The binder covers a largely hydrophobic surface of the U6 snRNA-associated Sm-like protein LSm5 from Piroplasmida, where a helix near the N-terminus lies beside beta strands. The binder is a nanobody, and residues are numbered sequentially along each chain. Every structure and outcome here is computed, and none has been measured.

Target sequence: MSTIEASAVYLPLALIDKCLGSKIWIIMKNDKEITGTLRGFDDYMNMVLEDVVDYSFSADGVKTTELNDALVNGNNVAMLVPGGKPANLK

Starting nanobody: QVQLQESGGGLVQPGGSLRLSCAASGFTFSDYAMSWVRQAPGEGREWVSSITPDGSYTYYADSVKGRFTIARDNVKNTLYLLMDSLKSDDTAVYYCAKSILLGDGTFIVDYWGQGTQVTVSS

Predicted structure:
Amino acid sequence: MSTIEASAVYLPLALIDKCLGSKIWIIMKNDKEITGTLRGFDDYMNMVLEDVVDYSFSADGVKTTELNDALVNGNNVAMLVPGGKPANLK
Amino acid sequence: QVQLQESGGGLVQPGGSLRLSCAASGFTFSDYAMSWVRQAPGEGREWVSSITPDGSYTYYADSVKGRFTIARDNVKNTLYLLMDSLKSDDTAVYYCAKSILLGDGTFIVDYWGQGTQVTVSS
Repeated sequence: MSTIEASAVYLPLALIDKCLGSKIWIIMKNDKEITGTLRGFDDYMNMVLEDVVDYSFSADGVKTTELNDALVNGNNVAMLVPGGKPANLK
Repeated sequence: QVQLQESGGGLVQPGGSLRLSCAASGFTFSDYAMSWVRQAPGEGREWVSSITPDGSYTYYADSVKGRFTIARDNVKNTLYLLMDSLKSDDTAVYYCAKSILLGDGTFIVDYWGQGTQVTVSS
């Protein structure tokens, strides 16, 4: 039985901690996406990102905004994707 | 090696219904949360629904609440999305995602499926 590696994956804050210093793709509950390098987080999933791209989707298309740093409110986060947004996706 | 294979997409008229399936292998399915995420042409990926490892809690985006039902069969290692009252705005590629619950309805994506196309048009 592989007892250890699968069980360690169930420690949620430990998983996000492994993303520190790495690219992350954040899918928001309000049809927004953010990519950036994860520099810090708290117990409420508030996150500090560097080298940020903010994607806003509307009837007028995609609007991107580049920021050096951003604070992301954990209440608005639906999904976290380690490794950032793949180049072959929009 | 993790594999997720979606199926059940197709062309359907508005008001119609579809059931999507996602066959999972290469991991202990019942240990992981699972999610559906969709992407319409020219749009970002939109979270649709998630379900806990044992199926005891389900989560839905406001845009699909009351119309879509997520379910899982941990004996067959299969995730489902039952879609009712479909609208043209539901047209998208639907992806199955192996997920890890962080708490309070937020999920980490560990692995994506290949997607299945759902097209709702008259």

In the starting model, the nanobody's CDR3 loop runs along a target strand, with Phe107 and Val109 making backbone hydrogen bonds to it. Framework residues Val37 and Trp47 rest on target Met79, and Trp112 meets target Trp25 and Ile27. Each mutant is made from, and compared with, the parent sequence, meaning the best design so far. All replacements are in the nanobody.

Would valine in place of Ser30, with methionine in place of both Asp31 and Ser99, be predicted to mature affinity?

Prediction: No, it erodes affinity. In the parent, the CDR1 residues Ser30 and Asp31 have no lasting contact with the target, and Ser99 in CDR3 only grazes target Met79. The mutant cannot be placed reliably, so the cause stays unclear.

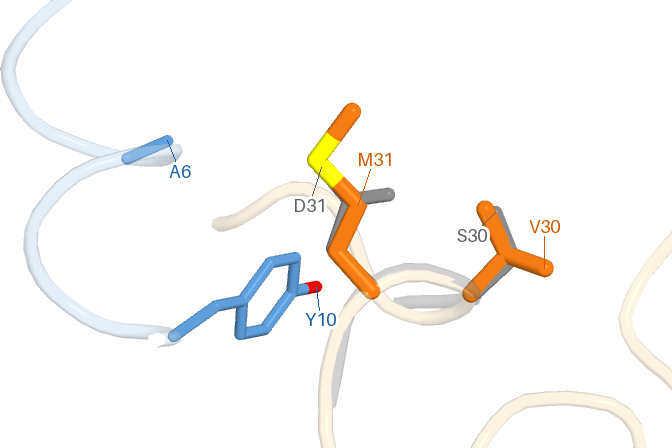
Methionine in place of Asp31 and valine in place of Ser30 are overlaid on the parent's pose near target Ala6 and Tyr10, with old side chains gray, new ones orange and target residues blue. Here and below, any dashes link polar atoms that lie close in one sampled model; the discussion ignores those that don't recur across predictions.

Would the mutant with isoleucine in place of Thr106 be expected to bind less well than the parent sequence?

Prediction: No, it would bind far better. Threonine at this CDR3 position touches target Val77 and hydrogen-bonds to its backbone. Isoleucine gives up that bond but reaches target Met45 and Leu80 as well, suggesting that filling this nonpolar patch is worth more. Elsewhere, some CDR3 packing is lost, while framework Gln39 gains a hydrogen bond to the backbone of target Lys90. This mutant becomes the parent sequence.

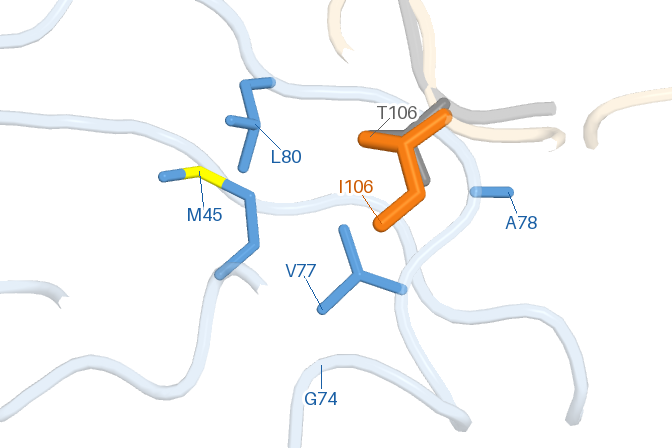
Isoleucine in place of Thr106 is shown with target Met45, Val77 and Leu80.

Give a verdict on arginine in place of Ile106, tryptophan in place of Phe107 and alanine in place of Val109: is modelled binding tighter, looser or the same?

Prediction: Much looser. This CDR3 stretch keeps its backbone hydrogen bonds, and Trp107 adds contact with target Met79. However, Arg106 loses target Leu80, and the short Ala109 no longer reaches target Met79 or Val81. Lost hydrophobic packing is a plausible cause, though no single replacement can be blamed.

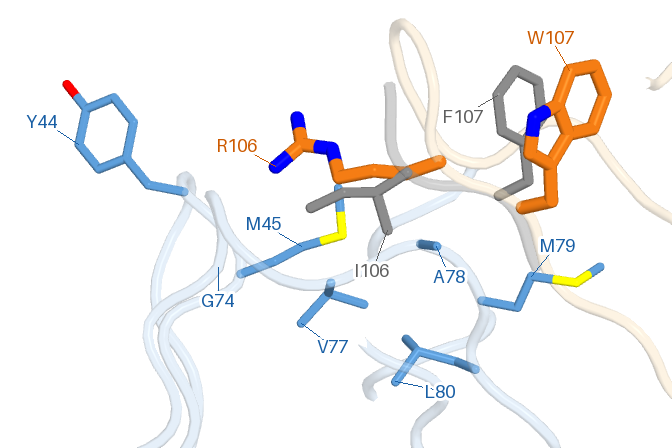
Arginine in place of Ile106 and tryptophan in place of Phe107 appear with target Met45, Val77, Met79 and Leu80.

Compared with the parent sequence, does aspartate in place of Ile108 improve predicted binding?

Prediction: No, binding declines sharply. Ile108 in CDR3 nestles among target Pro12, Leu15 and Ile16 on the helix and target Pro82 on the strand. The mutant has no dependable pose, probably because burying a charge among these nonpolar groups is costly.

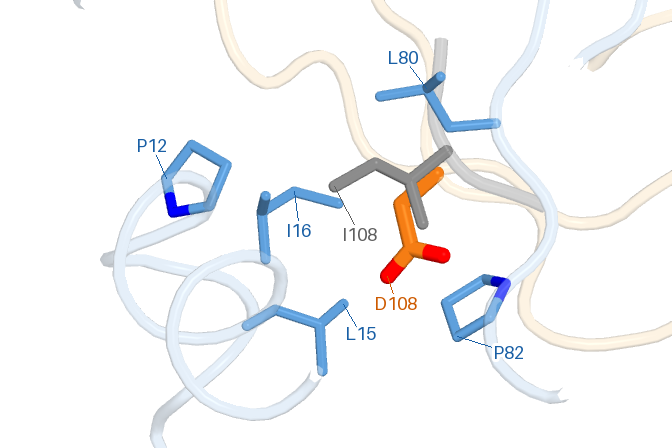
Aspartate in place of Ile108 is overlaid on the parent's pose among target Pro12, Leu15, Ile16 and Pro82.

Does tyrosine in place of Ile106 compromise computed binding?

Prediction: Yes, severely. Isoleucine fits against target Met45, Val77 and Leu80, whereas the tyrosine mutant's position is uncertain. A large, rigid ring with a polar tip may be more than this patch can accommodate.

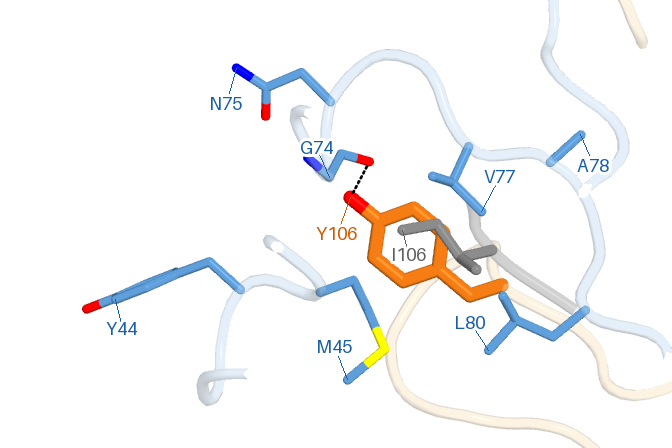
Tyrosine in place of Ile106 is shown with target Tyr44, Met45, Val77 and Leu80.

True or false: with valine in place of Ile108, the nanobody is predicted to bind less tightly than the parent sequence?

Prediction: True, it binds less tightly. Valine keeps target Leu15 and Pro82 but loses target Pro12 and Ile16, and the hydrogen bond from framework Gln39 also disappears. Valine is just one carbon smaller, so reach seems to matter here along with hydrophobicity.

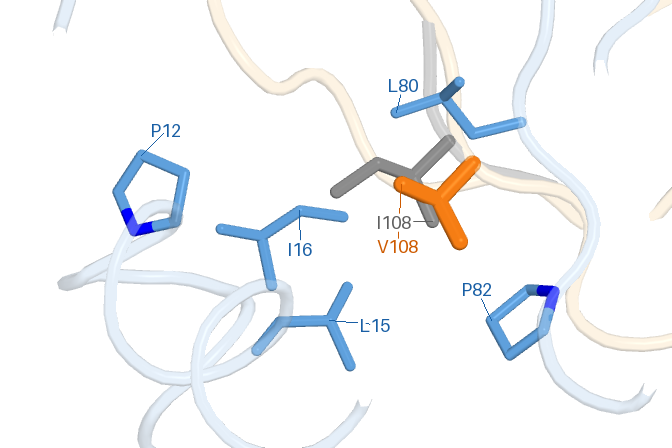
Valine in place of Ile108 appears with target Pro12, Leu15, Ile16 and Pro82.

Would phenylalanine in place of Tyr32, isoleucine in place of Leu102 and leucine in place of Phe107 be expected to mature affinity?

Prediction: No, they erode it greatly. Position 32 in CDR1 makes no stable contact either way. In CDR3, Ile102 keeps target Pro12 and Met45 but loses target Ile16, while Leu107 retains the backbone bonds and touches target Met79. Nanobody Trp47 and Val109 also lose target Ala78 and Val81, respectively. These scattered losses may add up, but the replacements' effects cannot be separated.

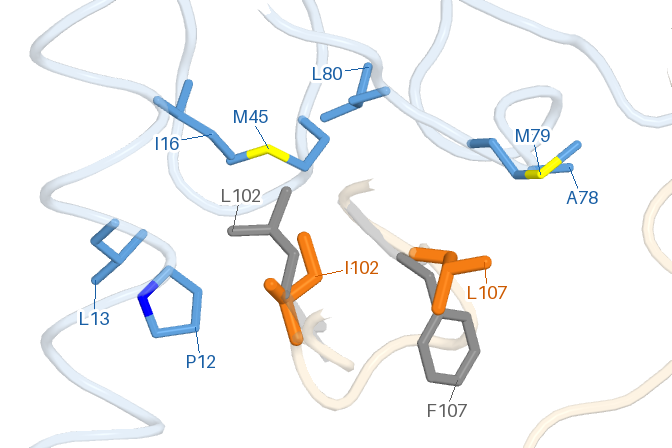
Isoleucine in place of Leu102 and leucine in place of Phe107 appear with target Pro12, Ile16, Met45 and Met79.

Would the mutant with glutamate in place of Asp31 be predicted to bind less well than the parent sequence?

Prediction: No, about as well. This CDR1 aspartate only brushes target Tyr10, and glutamate keeps the charge without forming a lasting contact, so little seems to be at stake. The parent sequence stays.

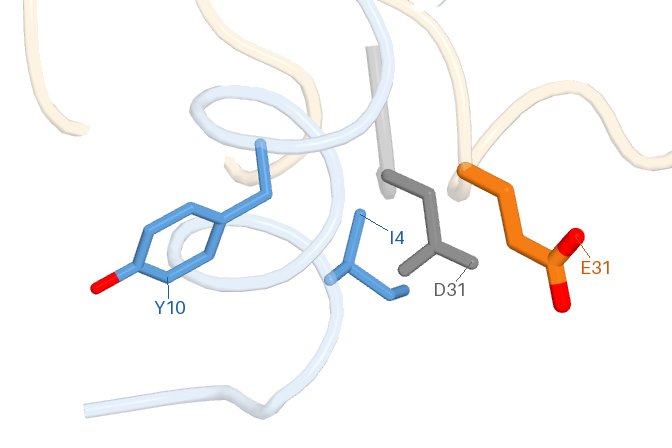
Glutamate in place of Asp31 is shown with target Ile4 and Tyr10.

What is the verdict on aspartate in place of Ser99, proline in place of Leu102 and leucine in place of Ile108: tighter, looser or the same predicted binding?

Prediction: Far looser, with no trustworthy pose. In the parent's CDR3, Ser99 skims target Met79, while Leu102 and Ile108 both lean on target Pro12 and Ile16. The new charge, proline's constrained backbone or leucine's different branching could each be responsible.

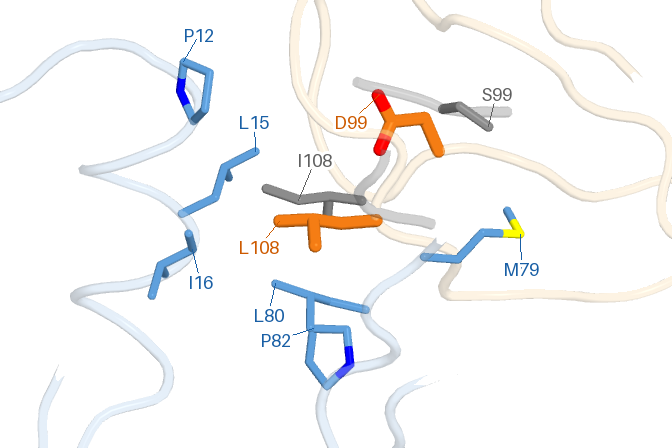
Leucine in place of Ile108 and aspartate in place of Ser99 appear with target Pro12, Ile16, Met79 and Pro82.

Compared with the parent sequence, is modelled binding improved by glycine in place of Ser56, threonine in place of Ser99 and tyrosine in place of Leu101?

Prediction: Yes, binding improves. Position 56 in CDR2 still has no regular partner, and CDR3 positions 99 and 101 still only graze target Met79 and Pro12, respectively. Between them, Ile100 regains contact with target Leu15. That hints at a subtle loop adjustment, without showing which replacement helps. All three enter the parent sequence.

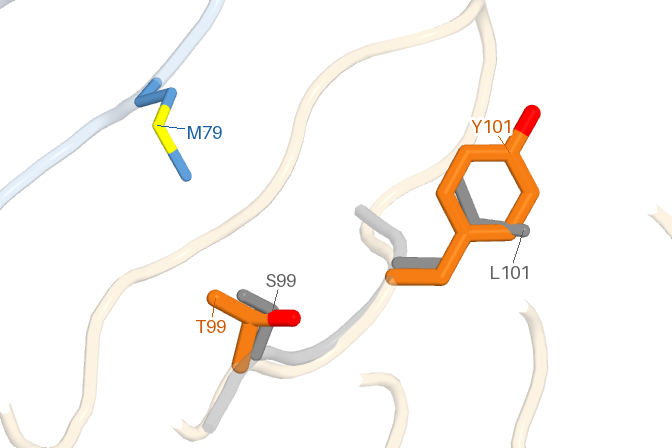
Threonine in place of Ser99 and tyrosine in place of Leu101 are shown with target Met79.

Is glutamate in place of Thr99 expected to compromise binding?

Prediction: Yes, badly. Threonine has only marginal contact with target Met79, yet the glutamate mutant cannot be placed with confidence. A longer, charged side chain may be poorly tolerated beside this nonpolar surface.

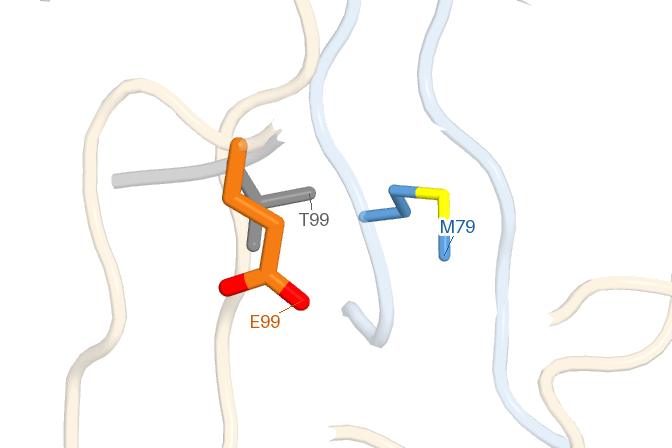
Glutamate in place of Thr99 is shown with target Met79.

True or false: phenylalanine in place of Ile100 gives weaker predicted binding than the parent sequence has?

Prediction: False; binding is roughly equal. This CDR3 isoleucine lies against target Pro12 and Leu15, and phenylalanine keeps only the latter. Its broader surface may make up the difference. The replacement is not kept.

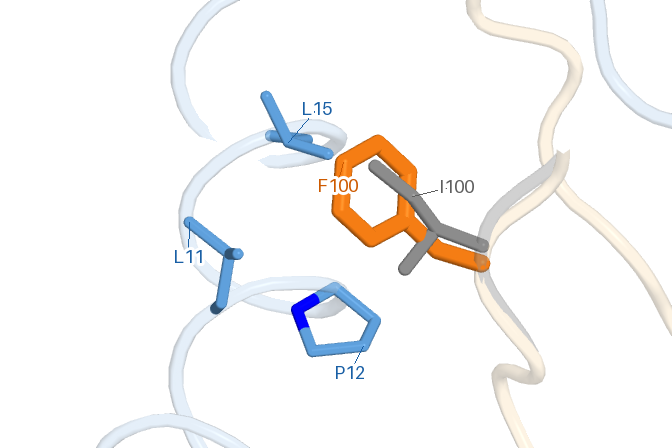
Phenylalanine in place of Ile100 appears with target Leu11, Pro12 and Leu15.

Would glycine in place of Pro53, phenylalanine in place of Ile100 and asparagine in place of Asp104 be predicted to mature affinity?

Prediction: No, affinity stays flat. Position 53 in CDR2 remains unengaged, and Phe100 covers target Pro12 and Leu15 as isoleucine does. Asn104 in CDR3 newly brushes target Lys29, and nanobody Ser35 meets target Met79, without evident benefit. The parent sequence stands.

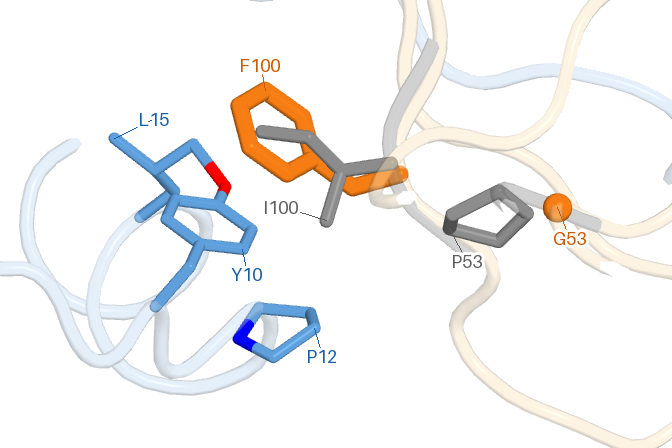
Phenylalanine in place of Ile100 and glycine in place of Pro53 appear with target Tyr10, Pro12 and Leu15.

Would a mutant with methionine in place of Tyr101, asparagine in place of Ile106 and arginine in place of Ile108 be expected to bind less well?

Prediction: Yes, far less well, and its pose is unresolved. Tyr101 hardly reaches target Pro12, but both isoleucines sit on nonpolar patches. Polar or charged groups there probably do the damage, although this mutant isolates neither.

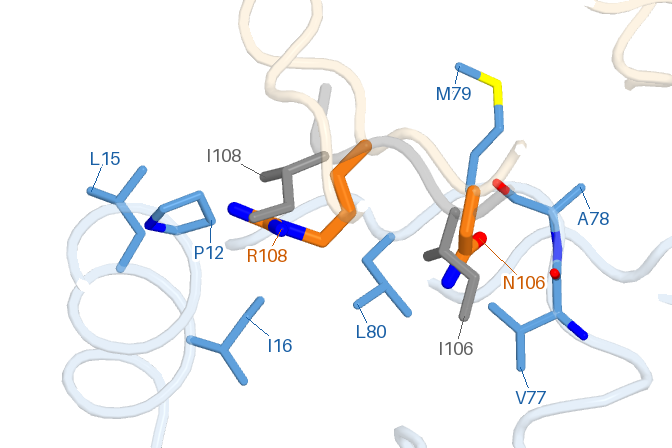
Arginine in place of Ile108 and asparagine in place of Ile106 are overlaid on the parent's pose near target Pro12, Ile16, Val77 and Leu80.

Give a verdict on proline in place of Ile100: is computed binding tighter, looser or the same?

Prediction: Much looser. Proline keeps target Leu15 and loses target Pro12, but so does phenylalanine alone, at no apparent cost. The likelier cause is proline's restriction of the loop backbone. In keeping with that, nanobody Ile108 loses target Ile16, while Thr99 settles against target Met79.

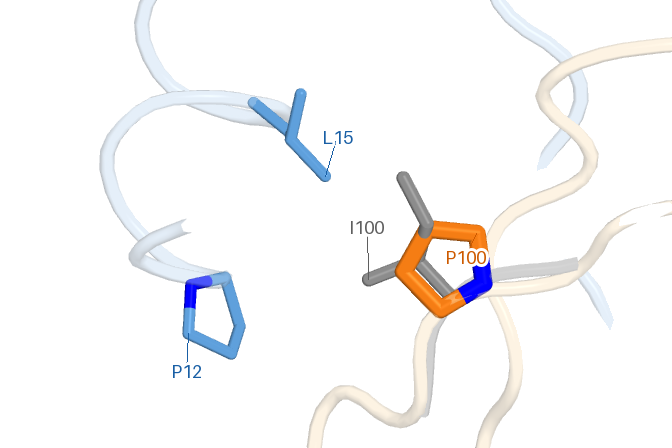
Proline in place of Ile100 is shown with target Pro12 and Leu15.

Compared with the parent sequence, is predicted binding improved by phenylalanine in place of Ala33, alanine in place of Thr52 and phenylalanine in place of Ile100?

Prediction: Yes, binding improves. Phe100 keeps target Leu15 and trades target Pro12 for Tyr10, while framework Trp47 loses target Ala78. Since Phe100 alone is neutral, the gain appears to need at least one of the other replacements. Neither position 33 in CDR1 nor 52 in CDR2 steadily touches the target before or after, so the contacts leave their role unexplained. This mutant becomes the parent sequence.

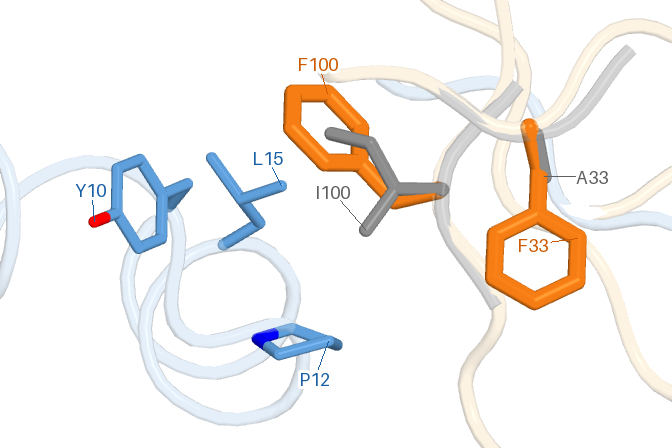
Phenylalanines in place of Ile100 and Ala33 appear with target Tyr10, Pro12 and Leu15.

Does phenylalanine in place of Gly105 compromise modelled binding?

Prediction: No, binding is intact and about the same. Either residue at this CDR3 position only skims target Val77 and Ala78, suggesting that the ring points away from the interface. Glycine stays.

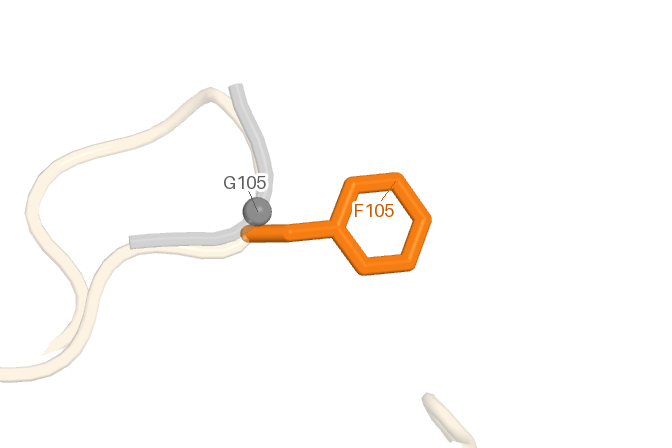
Phenylalanine in place of Gly105 is shown, with no target residue near enough to draw.

True or false: with tyrosine in place of Gly105, the nanobody is expected to bind less tightly than the parent sequence?

Prediction: False; binding is roughly equal. Contact with target Val77 and Ala78 remains faint, so this ring also seems to find little to grip. The parent sequence is unchanged.

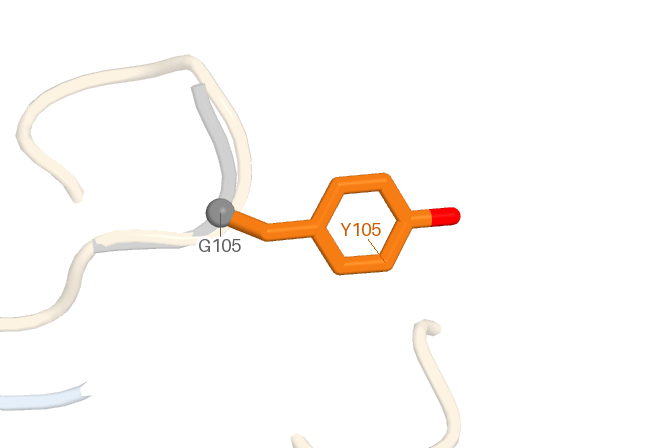
Tyrosine in place of Gly105 is shown, with no target residue close enough to include.

The best design overall carries Phe33, Ala52, Gly56, Thr99, Phe100, Tyr101 and Ile106. It is predicted to bind far better than the starting nanobody, and its interface is modelled with confidence.

Best nanobody: QVQLQESGGGLVQPGGSLRLSCAASGFTFSDYFMSWVRQAPGEGREWVSSIAPDGGYTYYADSVKGRFTIARDNVKNTLYLLMDSLKSDDTAVYYCAKTFYLGDGIFIVDYWGQGTQVTVSS

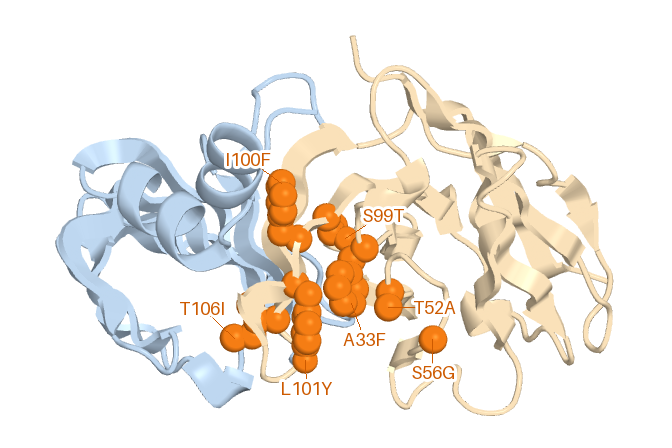
The whole complex shows the target in pale blue and the nanobody in pale orange, with side chains that differ from the start as orange spheres.

The predictions favor a CDR3 that pairs with the target's strand and lays nonpolar side chains around it. Nanobody Phe107 and Val109 provide the backbone bonds to target Ala78 and Leu80. Isoleucine is the best residue tried both at 106, against target Met45, Val77 and Leu80, and at 108, between the target's helix and its Pro82. Leu102 and either isoleucine or phenylalanine at 100 add contact with that helix. Val109 and framework Val37 and Trp47 cover target Met79, while framework Arg45 and Trp112 cover target Trp25.

The predictions also favor a small, uncharged residue at nanobody position 99, and they tolerate glutamate at 31 and aromatic rings at 105. They argue against aspartate or the shorter valine at 108, tyrosine at 106, glutamate at 99 and proline at 100. Arginine at 106 or 108, asparagine at 106 and the replacements tried at 102, 107 and 109 also look risky, though that evidence comes only from combined mutants.